Design review of a minibinder against major sperm protein

The site on major sperm protein from Crucibulum laeve posed a mixed chemical problem. Its strands and neighbouring loops placed isoleucines, tyrosines and prolines among acidic and basic side chains, so a binder had to cover nonpolar surface while accommodating charges of both signs. All structures and binding outcomes described here were computed, and none was measured.

Target sequence: MAYEMPIHILPYFPPQSPTSMSVQISSISAKVPINRKTKYHFVEATLNGERIAIQEFHKGNELAQYPFRPPYSLRSGATLKIQIKRKHRFRKDEILIETDFTTEIARKHLEEENTSELTDRVLKSHTNFEIRLSFGMRSCKVFWIAWGQAASSSICS

Starting binder, 67 residues: DILRIILETLLAMIRSIDDILNILYELEDKAGDRGKEEIQNIKQRLFNIERDLFGMIHEVRERIEAQ

Predicted complex (target, then binder):
Amino acid sequence: MAYEMPIHILPYFPPQSPTSMSVQISSISAKVPINRKTKYHFVEATLNGERIAIQEFHKGNELAQYPFRPPYSLRSGATLKIQIKRKHRFRKDEILIETDFTTEIARKHLEEENTSELTDRVLKSHTNFEIRLSFGMRSCKVFWIAWGQAASSSICS
Amino acid sequence: DILRIILETLLAMIRSIDDILNILYELEDKAGDRGKEEIQNIKQRLFNIERDLFGMIHEVRERIEAQ
């Protein structure tokens, strides 16, 4: 039995075994209240106490986004803590809102969407504060190649 | 262990960039409107460098765990 059909019948990648799949985080998005006093705010992500992402809110802008390059593979058992903070020069930064993210939380969201593809979900919302995350289930190495080239032709999509 | 030396070096680079950013915050408070705009551009470039460093740190940690 031989394949005689064009390549477009075959998906970009065969289904991966469960052990080769991981939660891939592509970006963090954050929102702060409309407030002319919102200076030197930033969104920060830590994993086991170690900072892995930081993005400042631009002056006068309610929105900040941190794209992971390459996408961040979150391991089972790890807790990603995402915080919106106010910067202080001479004392500890102030936590305004925070949330935790785990592979269990990711799986629950993806099951609700009935998808393994990239999804964008609000993780925490309070008043006009918001933390959003873009994530999916993908093979880490394939996603790195497609994302790292910033190519119009993504192998994973 | 060479991977751990690389990791420690990357983390030191992050700390150095953080120190520069703190200085830029102080200068930004004192600057006029044009100066603030230029400092904001420099800060964004430094945050972009930190983003690349975080990616390298992640990769190095993955390799250390694979040993």
């Amino acid at each position: 039995m031989a394949y005689e059909m064009p390549i477009h019948i075959l998906p970009y990648f065969p289904p991966q075994s469960p052990t080769s799949m991981s939660v891939q985080i592509s970006s963090i998005s954050a929102k702060v209240p409309i407030n002319r006093k919102t200076k030197y705010h930033f969104v920060e992500a830590t994993l086991n106490g170690e900072r892995i992402a930081i993005q400042e809110f631009h002056k006068g802008n309610e929105l900040a986004q941190y794209p992971f390059r390459p996408p961040y593979s979150l391991r089972s058992g790890a807790t990603l803590k995402i915080q919106i903070k106010r910067k202080h020069r001479f004392r500890k930064d102030e936590i305004l809102i925070e949330t935790d993210f785990t592979t269990e939380i990711a799986r629950k969201h993806l099951e609700e969407e009935n998808t393994s593809e990239l999804t964008d979900r609000v993780l925490k919302s309070h008043t006009n504060f918001e933390i959003r995350l873009s994530f999916g289930m993908r093979s880490c190495k394939v996603f790195w190649i497609a994302w790292g080239q910033a190519a119009s032709s993504s192998i994973c999509s | 262990d060479i991977l751990r030396i690389i990791l420690e070096t990357l983390l030191a680079m992050i700390r150095s960039i953080d120190d520069i950013l703190n200085i830029l915050y102080e200068l930004e408070d004192k600057a006029g409107d044009r100066g603030k705009e230029e400092i904001q551009n420099i800060k964004q470039r430094l945050f972009n460098i930190e983003r690349d460093l975080f990616g390298m740190i992640h990769e190095v940690r993955e390799r250390i765990e694979a040993q």

The binder met the site with two helices. The first faced the target's Y40 and K87, while the second ran across the strand spanning target E50 to E56 and reached toward R75. Each variant was made from the template, the best design up to that point, and compared with it. Mutations always refer to the binder.

Carrying E26→V, the complex was predicted to be less stable than the template. On helix 1, E26 had only grazed target R89, yet the variant could not be placed reliably. Losing a favorable charge near that arginine may have mattered, but so faint a contact explained little.

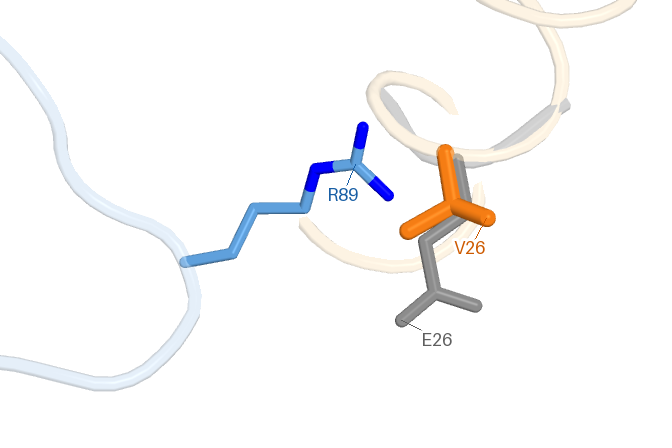
E26→V near target R89, with the variant laid onto the earlier pose, the old side chain in gray, the new one in orange and target residues in blue. The close-ups each come from a single predicted structure, whose polar contacts are dashed; only those that persist from model to model count as bonds in the text.

Introduced into helix 1, L11→K was a predicted improvement for binding. The leucine had merely brushed target E50, whereas lysine formed a salt bridge with it, probably a better use of a position beside a carboxylate. Elsewhere, binder E59 settled against target P70, and binder F54 lost contact with target I54. This variant became the template.

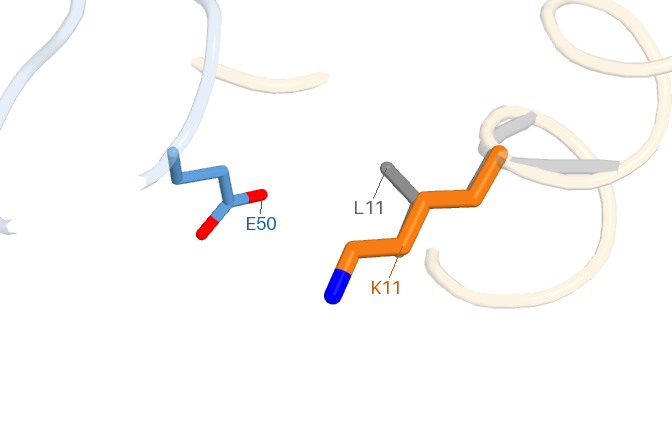
L11→K beside target E50, with the old binder laid onto the new pose.

In the Y25→E variant, the binder's modelled hold was far weaker. Y25 had rested against target Y40, E56 and K87 and hydrogen-bonded to E56. Glutamate removed the ring and presumably brought a negative charge close to E56. No dependable pose emerged.

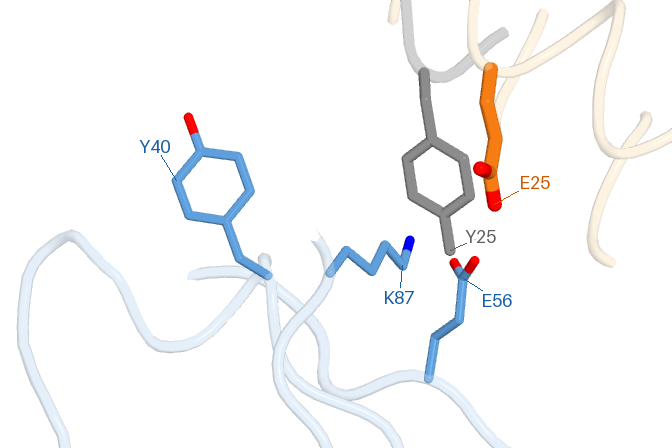
Y25→E with target Y40, E56 and K87.

With F47→V + R51→I + A66→V, the complex appeared far less stable in the prediction, and its arrangement was uncertain. On helix 2, F47 had covered target I54 and E56, binder R51 had lain against target Y66 and P67, and A66 had made no consistent contact. The shorter replacements at 47 and 51 may have left gaps, though no single mutation could be blamed.

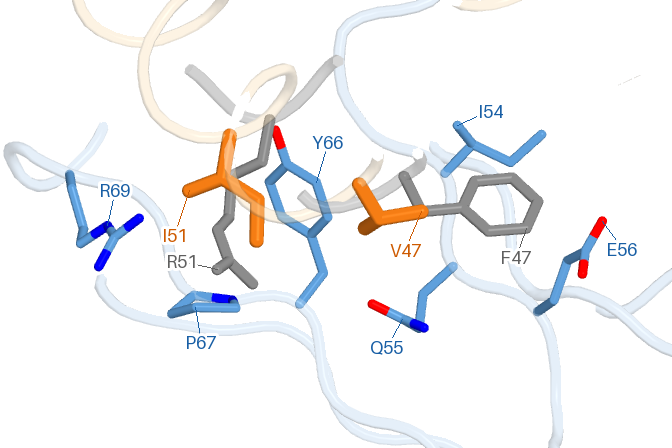
R51→I and F47→V with target I54, E56, Y66 and P67.

F54→V was a large computed setback, leaving no trustworthy pose. The phenylalanine had stretched across target R51, I52 and A53. Valine was also hydrophobic, but probably too short to span that piece of strand.

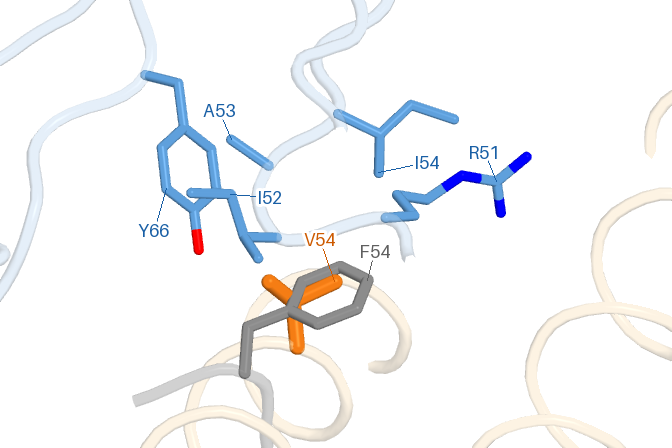
F54→V with target R51, I52 and A53.

In the F47→E variant, the predicted hold was much weaker, and the binder's placement was again unresolved. A carboxylate in place of the ring would have covered target I54 poorly and could have repelled target E56.

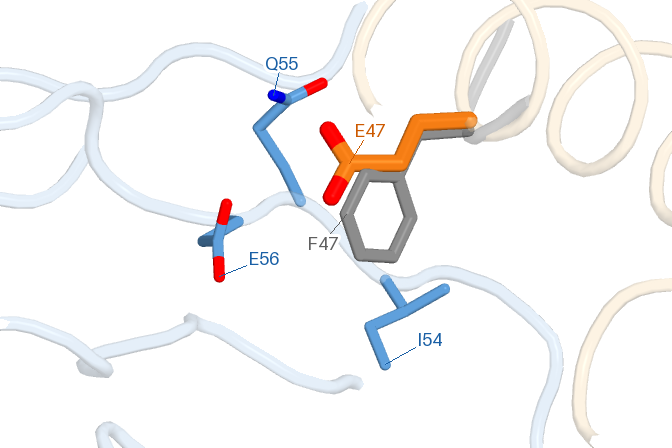
F47→E near target I54, Q55 and E56, with the variant laid onto the earlier pose.

Carrying G55→T, the modelled complex was far less stable and had no reliable geometry. Binder G55 had made only glancing contact with target R69 and P70. The glycine may have let helix 2 approach that loop closely, leaving little room for a branched side chain.

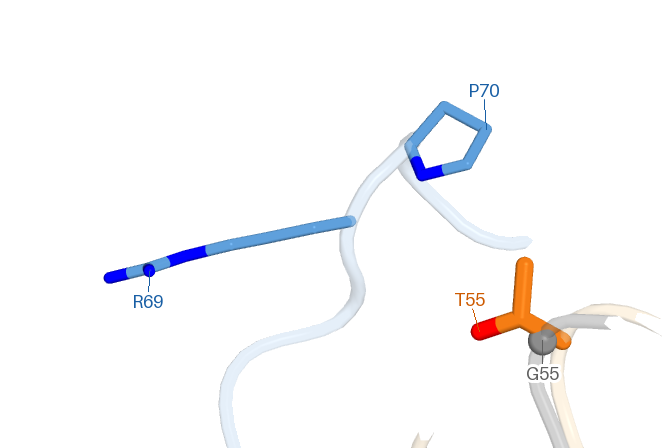
G55→T beside target R69 and P70.

Introduced into helix 2, Q40→N was a major setback for predicted binding. The glutamine had leaned on target K59, while asparagine, one methylene shorter, just skimmed target E56 and H58. Lost reach was a plausible cause, although the penalty was large for so small a change in contacts.

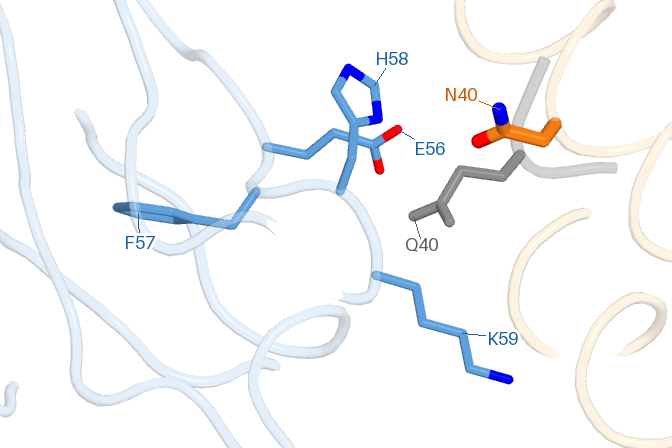
Q40→N with target E56, H58 and K59.

In the Q40→F variant, the computed hold was also far weaker. The ring sat against target H58 instead of K59. Binder Q44 gained a hydrogen bond to target E56, but binder Y25 stopped packing against that residue. Both replacements had given up K59, suggesting that glutamine's length and polarity together suited this spot.

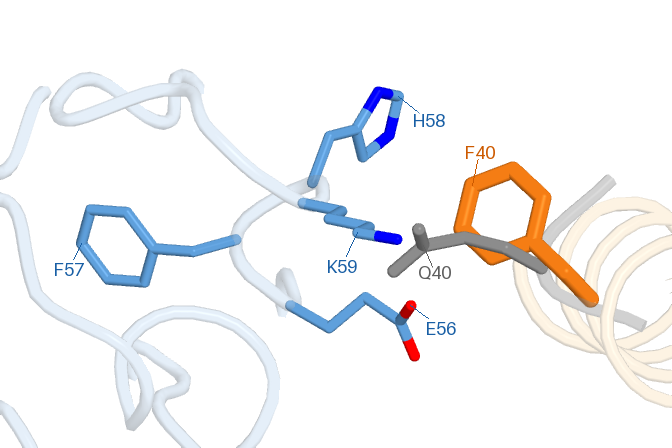
Q40→F with target E56, H58 and K59.

With F54→Y, the complex was predicted to be more stable. Tyrosine preserved the ring's contacts with target R51, I52 and A53 and added a hydrogen bond to that arginine. Taken with the valine result, this suggested that the position needed aromatic bulk and profited from a polar tip. The mutation joined L11→K in the template.

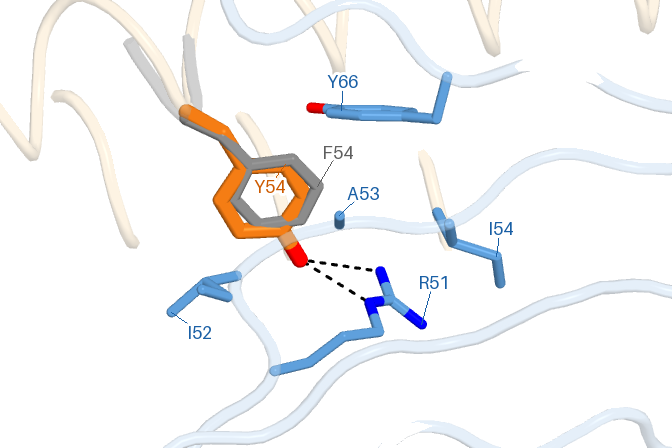
F54→Y with target R51, I52 and A53.

E65→R, near the end of helix 2, was roughly neutral for predicted binding. A salt bridge to target R75 gave way to an arginine lying against it, with like charges close together. Packing may have offset the repulsion, or the bridge may have contributed little. The template kept E65.

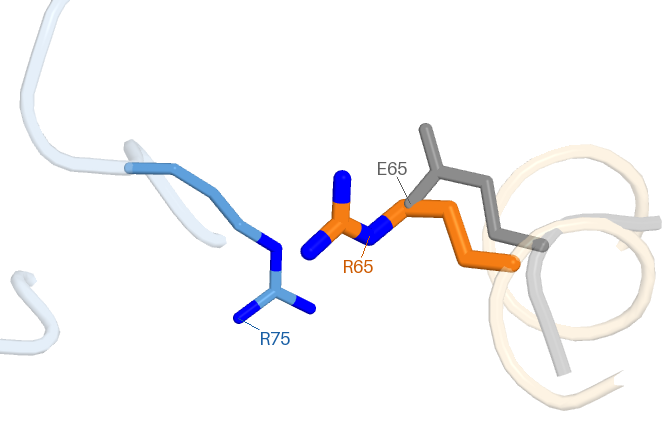
E65→R beside target R75.

In the E28→G + F47→M + E50→M variant, the modelled hold was far weaker. Glycine abandoned E28's packing and hydrogen bond with target Y40. M47 still touched target I54 but traded E56 for Q55, and M50 lost the salt bridge to target R51. Binder Y25 also lost its hydrogen bond and packing with target E56. Gains elsewhere, including Y25 against target R89 and binder Q44 bonding to target H58, evidently did not compensate. The three mutations' effects could not be separated.

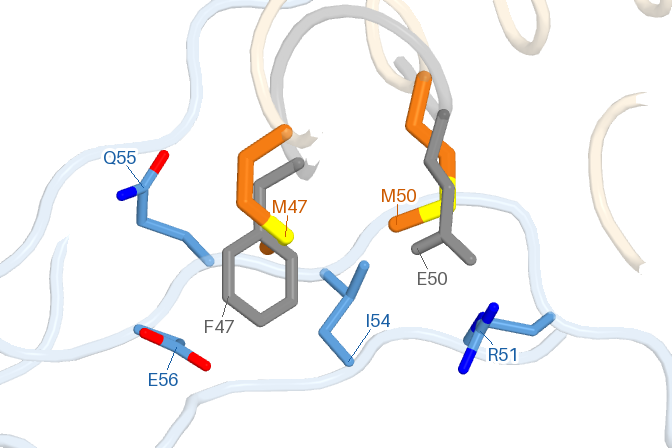
F47→M and E50→M with target R51, I54, Q55 and E56.

Carrying R51→W, the complex appeared far less stable in the model. Binder R51 had lain along target Y66 and P67, despite the like charge of target R69 nearby. The tryptophan turned up in a different pose, among target Q24, S26, P71, L118, G136 and R138, with a backbone hydrogen bond to R138. Its bulky ring may not have fitted the original site.

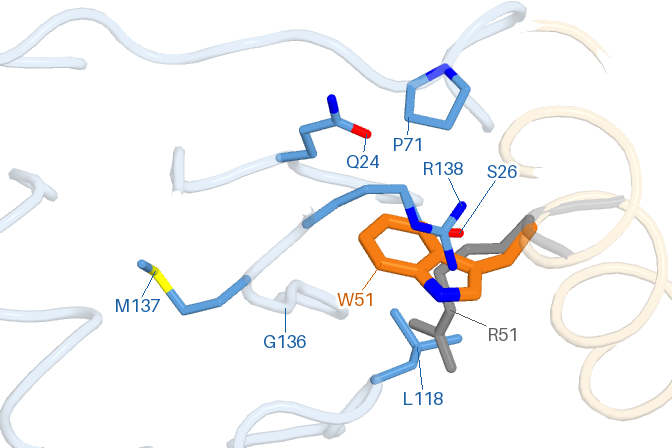
R51→W with target Q24, S26, P71, L118, G136 and R138, the old binder laid onto the new pose.

Introduced into helix 1, E28→S was a setback for computed binding. Serine still hydrogen-bonded to target Y40 but no longer packed against it, and binder D29 lost its own hydrogen bond to that tyrosine. Glutamate's longer side chain therefore seemed to supply useful surface as well as a polar partner.

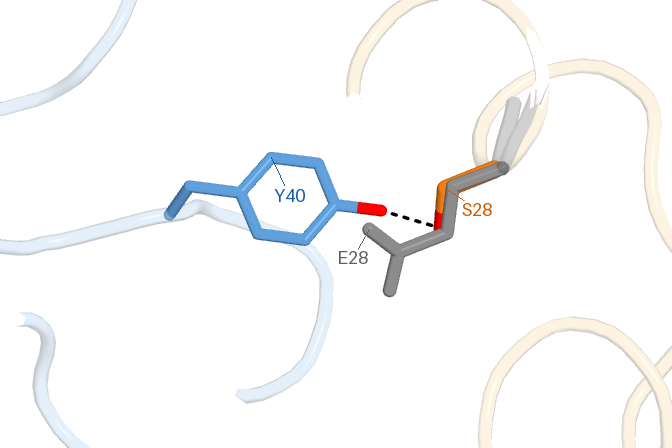
E28→S beside target Y40.

In the R51→Q + L53→I + E59→M variant, the predicted hold was stronger. Glutamine retained the contacts with target Y66 and P67 without putting a positive charge beside target R69. Methionine took over glutamate's contact with target P70, offering a less polar partner for the proline ring. Position 53 had no regular target contact before or after. The K11 salt bridge to target E50, which came and went between models, was present here. Relief of repulsion and better nonpolar packing were both plausible, but neither was isolated. All three mutations entered the template.

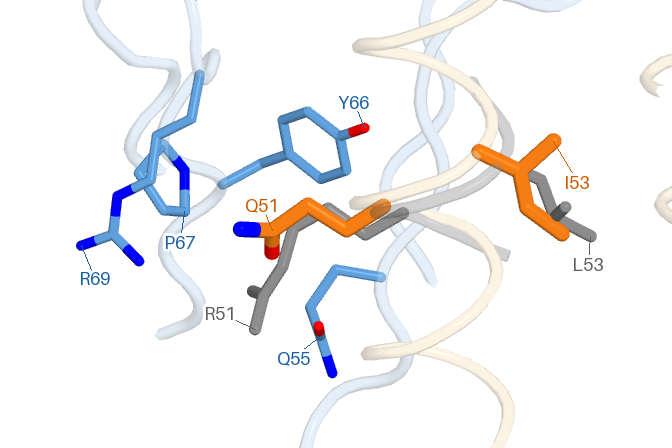
R51→Q and L53→I with target Y66, P67 and R69.

With Q51→N, the complex was computed to be far less stable. Asparagine kept target Y66 and hydrogen-bonded to the backbone of target I54, but no longer reached P67. Binder H58 gained a hydrogen bond to target Y72 while losing its hold on S73, and binder D29 lost a salt bridge to target R89. Position 51 thus seemed to need a long, slender side chain such as glutamine or arginine.

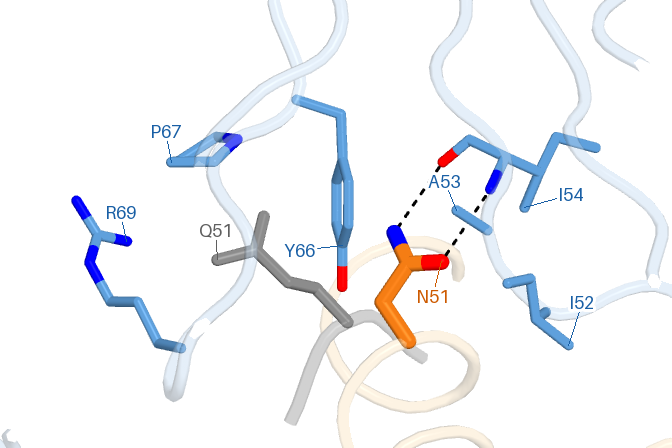
Q51→N with target I54, Y66 and P67.

D18→Y + G55→E + E65→D was a large predicted setback, with no credible pose. Tyrosine removed the charge that had paired D18 with target R51, glutamate added bulk where glycine had approached target R69 and P70, and aspartate shortened the partner of target R75. Crowding at 55 would have been consistent with the threonine result, but the cause remained unassigned.

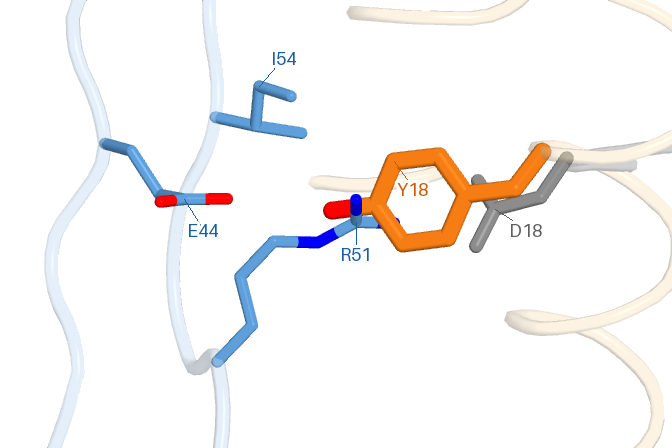
D18→Y near target E44, R51 and I54, with the variant laid onto the earlier pose.

The best design overall carried L11→K + R51→Q + L53→I + F54→Y + E59→M. Its interface was modelled with confidence, and its predicted binding was far better than that of the starting binder.

Final binder: DILRIILETLKAMIRSIDDILNILYELEDKAGDRGKEEIQNIKQRLFNIEQDIYGMIHMVRERIEAQ

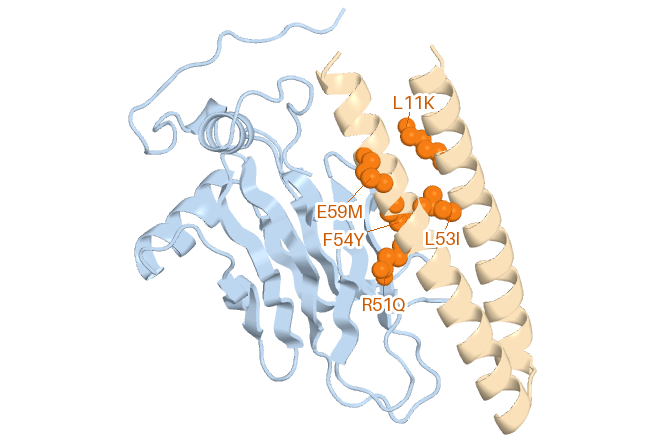
The whole final complex, with the target in pale blue, the binder in pale orange and side chains that differ from the start as orange spheres.

The predictions favored an interface built on aromatic binder residues: Y25 against target Y40, E56 and K87, F47 over target I54 and E56, and Y54 across target R51 to A53 with a hydrogen bond to the arginine. Around them, they favored lysine at 11 for target E50, glutamate at 28 for target Y40, glutamine at 40 and glycine at 55. Glutamine at 51, reaching target Y66 and P67, and methionine at 59, against target P70, were favored as part of a combined change. Binder D18 and E50 remained paired with target R51, though neither was tested alone, while position 65 tolerated a charge reversal. The predictions argued against acids at 25 or 47 near target E56, shorter side chains at 28, 40, 51 or 54, large rings at 40 or 51, valine at 26 and added bulk at 55.